# A nanobody against a metal ABC transporter ATPase

An exposed leucine, set among charged and polar neighbours on a face built from strands, marks this site on a metal ABC transporter ATPase from Paraburkholderia phenazinium. The binder was a nanobody of 122 residues. Every structure and outcome here reflects how a prediction model saw the interface, and none was measured in a laboratory.

Target sequence: MGIHMQITYVGFAGSAQIESAAAVQFVRLERFGHAIAGCHLAIEALRERPALLARVSAASADAIGGMFGPRLLFDARLDLIARDGDLVPVEHCMHADPNVAVRTAFDKAERQLECGAVGARH

Starting nanobody: QVQLVESGGGSVQAGGSLRLSCAASGSSLRVYVMGWYRQAPGKQRELVAAIFDTGFIFYADFVKGRFTISRDNAKNTVYLQMNSLKPEDTAVYYCKALAYSGDVSGSTYQYWGQGTQVTVSS

Residues are numbered sequentially along each chain, without an antibody numbering scheme. Each mutant was compared with the parent sequence, the best design up to that point. All replacements were in the nanobody's binding loops, CDR1 to CDR3.

## 1. Tyr100 to Val and Val104 to Trp

In CDR3, Tyr100 hydrogen-bonded to the target's Arg77 and rested against it and His92, while Val104 touched the target's Arg55, Val56 and Met94. Predicted affinity decreased, and the starting design stayed. Val100 only grazed His92, and Trp104 kept only Met94. Losing the tyrosine's reach, adding bulk at 104, or both could have been responsible.

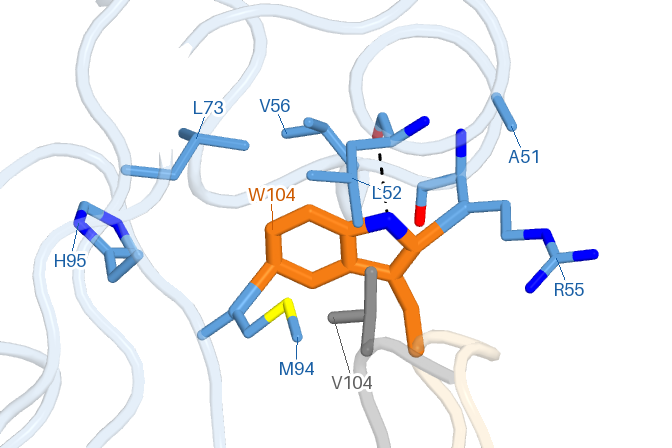
Val104 to Trp near Arg55, Val56 and Met94, with the old side chain gray, the new one orange and target residues blue. In every panel, a dashed line is a polar contact in that particular model; the description keeps to bonds found in a majority of the models.

## 2. Leu98 to Phe and Ser101 to Asp

Leu98 of CDR3 lay against the target's Pro89, whereas Ser101 had no lasting contact. This mutant came out ahead in the prediction and became the parent sequence. Phe98 covered the target's Leu87 as well as Pro89, and the nanobody's Tyr32 and Thr108 settled against His92, although its Tyr37 lost a backbone bond to Leu87. The broader ring plausibly suited this hydrophobic patch, but Asp101, also without a lasting contact, may have contributed indirectly.

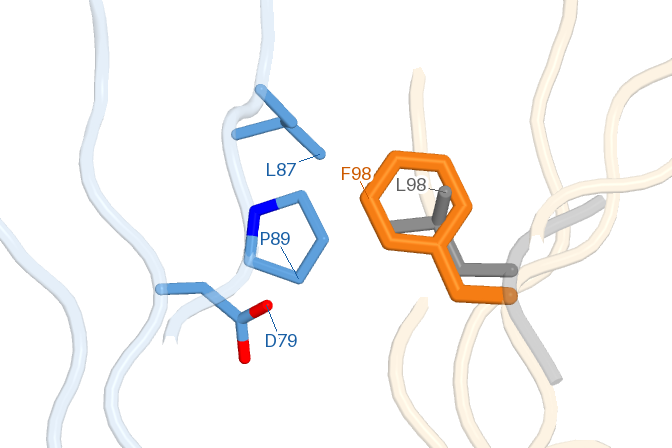
Leu98 to Phe beside the target's Asp79, Leu87 and Pro89.

## 3. Arg30 to Lys and Gly102 to Pro

Arg30 of CDR1 formed a salt bridge with the target's Glu44 but sat near its positively charged Arg77. The backbone of Gly102, in CDR3, hydrogen-bonded to the target's Arg55. The pair was predicted to strengthen binding, and both were kept. Lys30 retained the bridge without crowding Arg77, and the Pro102 backbone bonded to Arg49 instead. Tyr32 and Thr108 left His92, but CDR3 gained backbone-mediated hydrogen bonds to the target's Val90, His92 and Met94. Less repulsion or a stiffer loop might explain the gain.

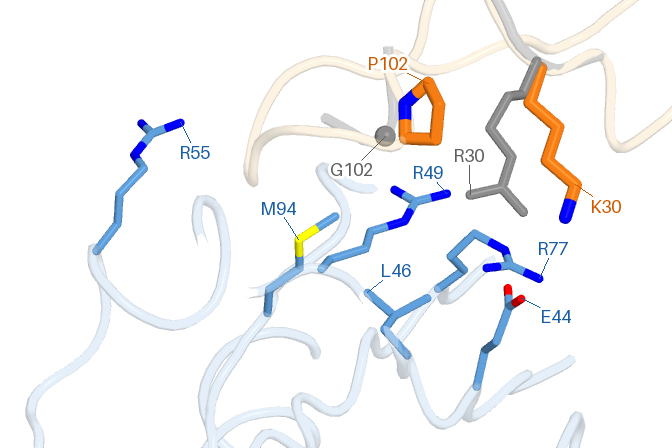
Arg30 to Lys and Gly102 to Pro, with the target's Glu44, Arg49, Arg55 and Arg77.

## 4. Thr108 to Asn

Thr108 of CDR3 touched the target's Pro89 and hydrogen-bonded to the backbone of Val90. The result was a large predicted loss, and the mutant was dropped. Asn108 still reached Pro89 but missed Val90, and the nanobody's Val104 and Ser105 lost their bonds to His92 and Met94. A compact, branched side chain probably seated this part of the loop better than a polar amide.

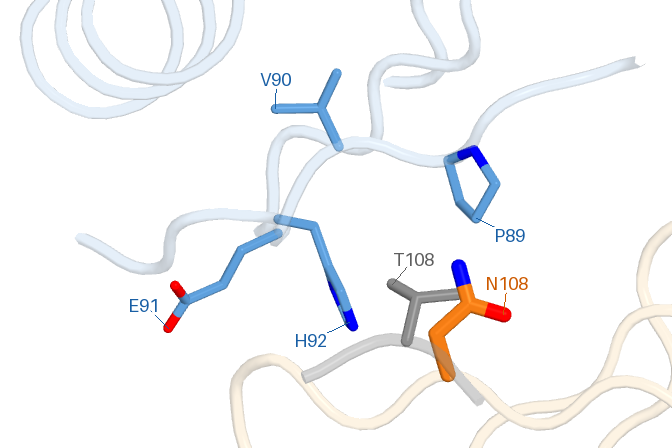
Thr108 to Asn alongside target residues Pro89 through His92.

## 5. Phe52 to Tyr and Pro102 to Trp

Phe52 of CDR2 nestled against the target's His40, Asp79 and Leu87, and Pro102 held its backbone bond to Arg49. By the model, this mutant was far less likely to bind, so neither replacement was kept. Tyr52 hydrogen-bonded to His40 and Asp79 but left Leu87, while the nanobody's Tyr32 lost its hold on Asp79. Trp102 merely brushed Met94, and the salt bridge from the nanobody's Asp103 to Arg49 disappeared. The added hydroxyl may have competed with Tyr32, though disruption of CDR3 was also plausible.

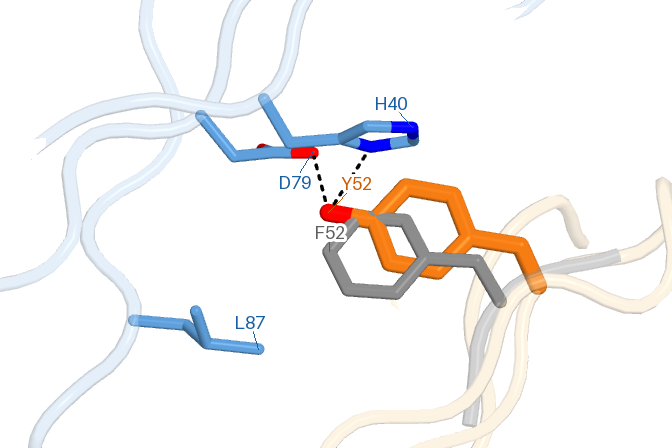
Phe52 to Tyr among the target's His40, Asp79 and Leu87.

## 6. Val104 to Gly

By now, Val104 engaged the target through a backbone hydrogen bond to His92. Predicted affinity increased, making this the new parent sequence. Gly104 had no stable contact, and the nanobody lost its links to Glu44, Val90 and Met94, but Tyr32 and Thr108 returned to His92. These contacts did not clearly explain the gain. Glycine may have let the loop relax, consistent with the predicted loss when tryptophan stood here.

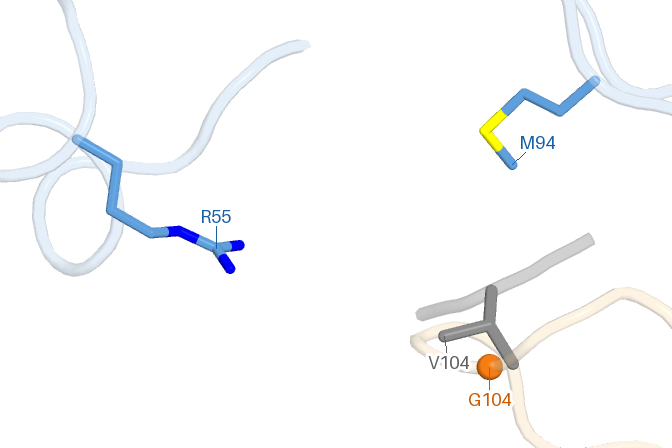
Val104 to Gly near the target's Arg55 and Met94.

## 7. Phe56 to Leu and Ser105 to Ile

Phe56 of CDR2 leaned on the target's Gln6 and His40, while Ser105 of CDR3 skimmed Glu91 and His92. The mutant fell far behind in the prediction and was discarded. Leu56 kept the same partners, Ile105 made only glancing contacts around Arg55 and Met94, and the nanobody's Tyr32 stopped packing against Asp79 and His92. Leucine may have covered the strands less well, or isoleucine may have displaced the loop.

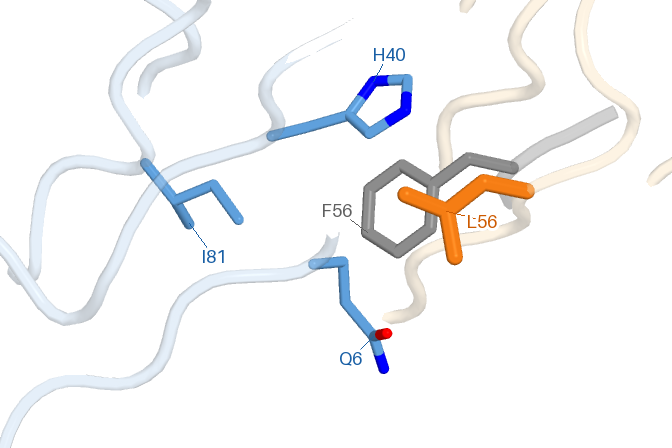
Phe56 to Leu beside the target's Gln6, His40 and Ile81.

## 8. Phe98 to Pro and Asp103 to Glu

Within CDR3, Phe98 covered the target's Leu87 and Pro89, and Asp103 was only just in reach of Arg49. These replacements were predicted to weaken binding greatly and were left behind. Glu103 gained a salt bridge to Arg49 and touched Ala51, but Pro98 scarcely met Pro89. The new bridge probably could not offset an uncovered hydrophobic patch or a backbone constrained by proline.

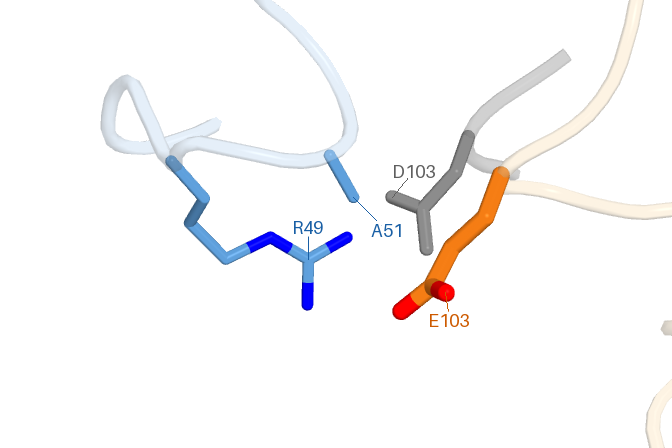
Asp103 to Glu next to the target's Arg49 and Ala51.

## 9. Phe52 to Thr and Phe56 to Leu

These CDR2 rings flanked the target's His40, with Phe52 also reaching Asp79 and Leu87, and Phe56 reaching Gln6. A large predicted loss left the parent sequence in place. The model could not position the mutant reliably, so its contacts were unknown. Removing both rings probably stripped away too much packing surface.

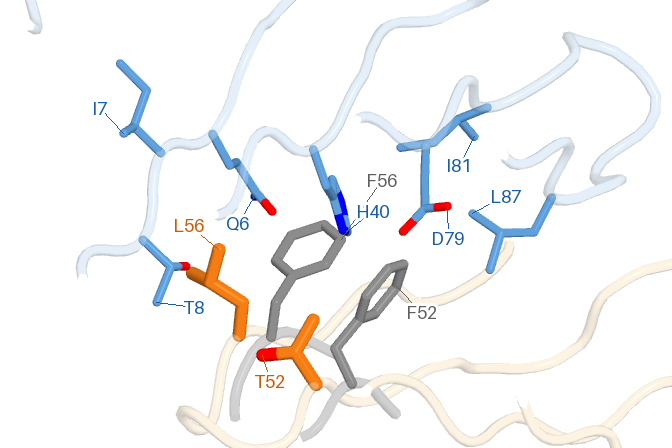
Phe52 to Thr and Phe56 to Leu, with the target's Gln6, His40, Asp79 and Leu87.

## 10. Phe52 to Val and Gly106 to Ser

Phe52 sat against the target's His40, Asp79 and Leu87, while Gly106 of CDR3 paired backbone to backbone with His92. Predicted affinity dropped sharply, and the mutant was set aside. No trustworthy arrangement of the complex emerged. Valine may have been too small, or serine may have disfavored a backbone shape open to glycine.

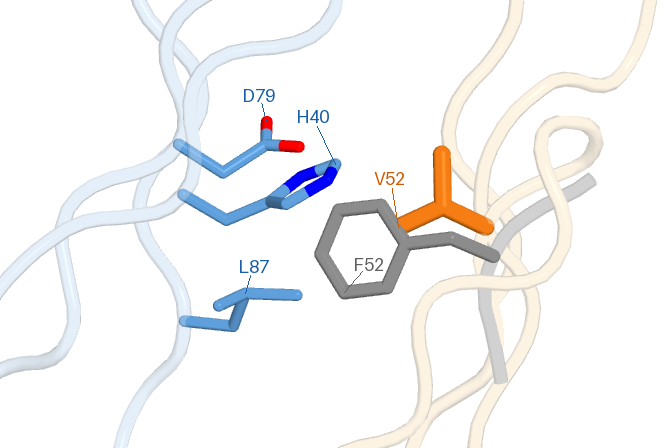
Phe52 to Val with the target's His40, Asp79 and Leu87.

## 11. Phe52 to Gln and Tyr100 to Asp

Phe52 occupied the same spot by the target's His40, and Tyr100 lay against Arg77 and His92, hydrogen-bonding to the arginine. The model rated this mutant much less likely to bind, and it was not kept. Its placement was uncertain too. Although aspartate could in principle pair with Arg77, trading both rings for polar groups probably cost too much packing.

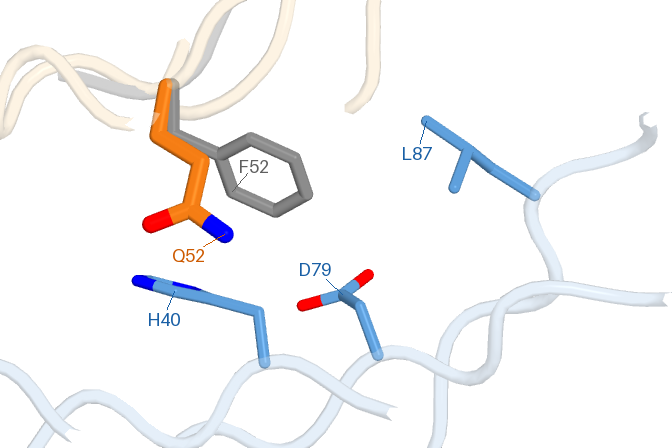
Phe52 to Gln, laid onto the parent's pose, with the target's His40, Asp79 and Leu87.

## 12. Ser107 to Val and Thr108 to Val

In CDR3, Ser107 grazed the target's Glu91, and Thr108 rested on Pro89 and His92. The prediction showed a gain, and both valines were carried forward. They kept the same partners, while the nanobody's Tyr32 added a hydrogen bond to His92. Unlike asparagine, valine preserved threonine's branched shape at 108 and offered a more hydrophobic surface. That may have helped, although neither valine was tested alone.

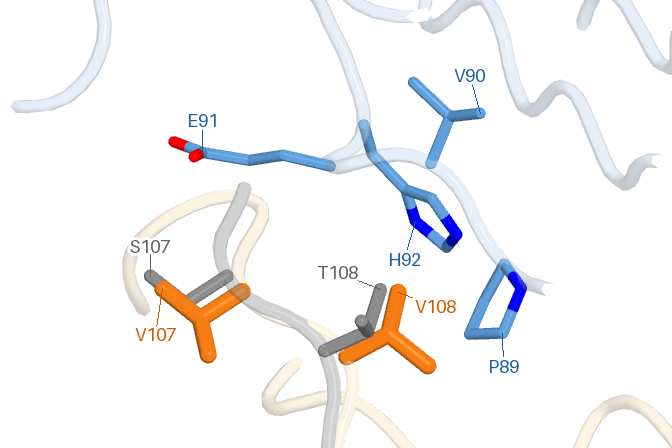
Ser107 to Val and Thr108 to Val along target residues Pro89 through His92.

## 13. Phe58 to Ile and Asp103 to Asn

Phe58 of CDR2 touched the target's Ile81, while Asp103 now formed a salt bridge with Arg49 and contacted Ala51. Predicted affinity was about the same, so the parent sequence stayed. Ile58 reached both Ile81 and Leu87, and Asn103 hydrogen-bonded to Arg49. Either both replacements were tolerated or their effects cancelled.

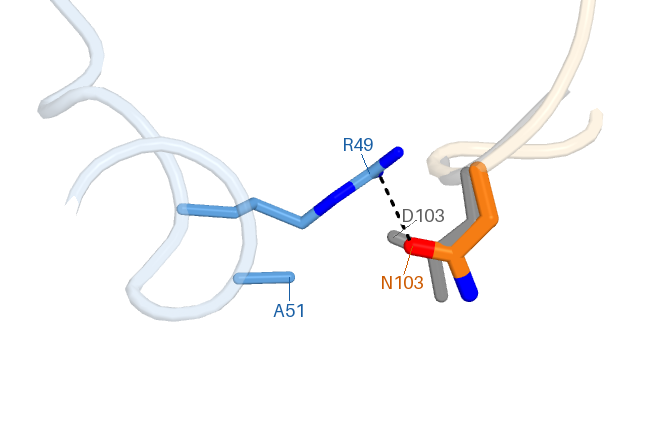
Asp103 to Asn near the target's Arg49 and Ala51.

## 14. Val107 to Ile

Val107 made only faint contact with the target's Glu91. This mutant finished roughly level in the prediction, and valine was retained. Isoleucine touched Glu91 just as lightly, suggesting that its extra carbon found little to pack against.

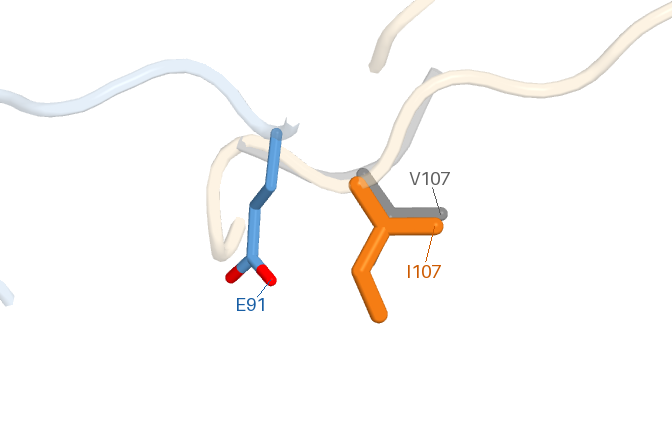
Val107 to Ile beside the target's Glu91.

## 15. Tyr32 to Ser and Phe52 to Arg

Tyr32 of CDR1 both packed against and hydrogen-bonded to the target's Asp79 and His92, while Phe52 met His40, Asp79 and Leu87. The pair was predicted to weaken binding severely and was rejected. Ser32 held no lasting contact. Arg52 formed a salt bridge with Asp79 but pressed against the like-charged Arg77, and the nanobody's Thr54 slid from Thr8 and His40 to Val10. Lost aromatic packing and charge repulsion probably outweighed the bridge.

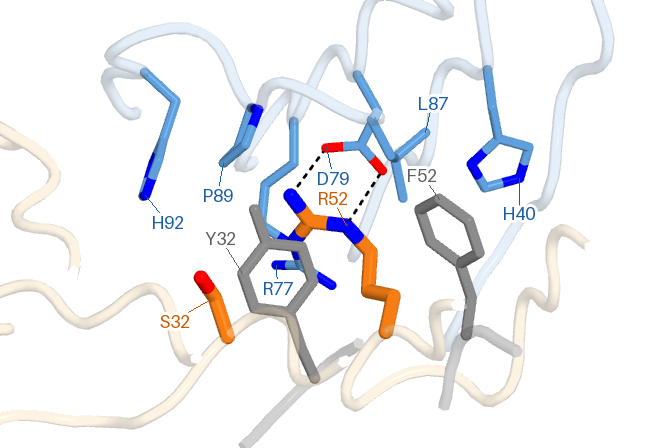
Tyr32 to Ser and Phe52 to Arg, with the target's His40, Arg77, Asp79, Leu87 and His92.

## The final design and what the target wants

Mutant 12 was the best design, with a confidently modelled interface and far stronger predicted binding than the start. It carried Lys30, Phe98, Asp101, Pro102, Gly104, Val107 and Val108.

Final nanobody: QVQLVESGGGSVQAGGSLRLSCAASGSSLKVYVMGWYRQAPGKQRELVAAIFDTGFIFYADFVKGRFTISRDNAKNTVYLQMNSLKPEDTAVYYCKAFAYDPDGSGVVYQYWGQGTQVTVSS

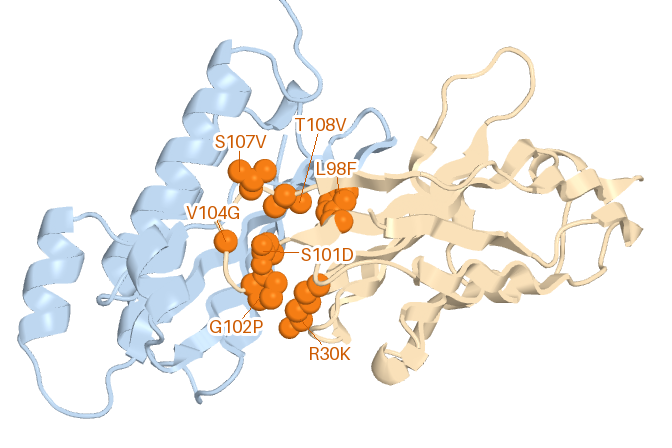
The final complex, with the target pale blue, the nanobody pale orange and side chains that differ from the start as orange spheres.

The predictions favored aromatic cover across the target's strands and adjoining loop: the nanobody's Phe52 on His40, Asp79 and Leu87, Phe56 on Gln6 and His40, Phe98 on Leu87 and Pro89, Tyr100 on Arg77 and His92, and Tyr32 bridging Asp79 and His92. Every mutant that replaced one of these rings lost predicted affinity, though each carried a second replacement. The nanobody's framework residues Tyr37 and Leu47, never varied, held the target's Gly85 to Leu87.

In CDR3, the model preferred glycine at 104 and a compact, branched residue at 108, and the final design kept Gly106 paired with the target's His92. Positions 58, 103 and 107 appeared to tolerate similar side chains. The predictions argued against an amide at 108, and more tentatively against bulk at 102, 104 or 105, positive charge beside the target's Arg77, and giving up aromatic packing to gain a polar contact.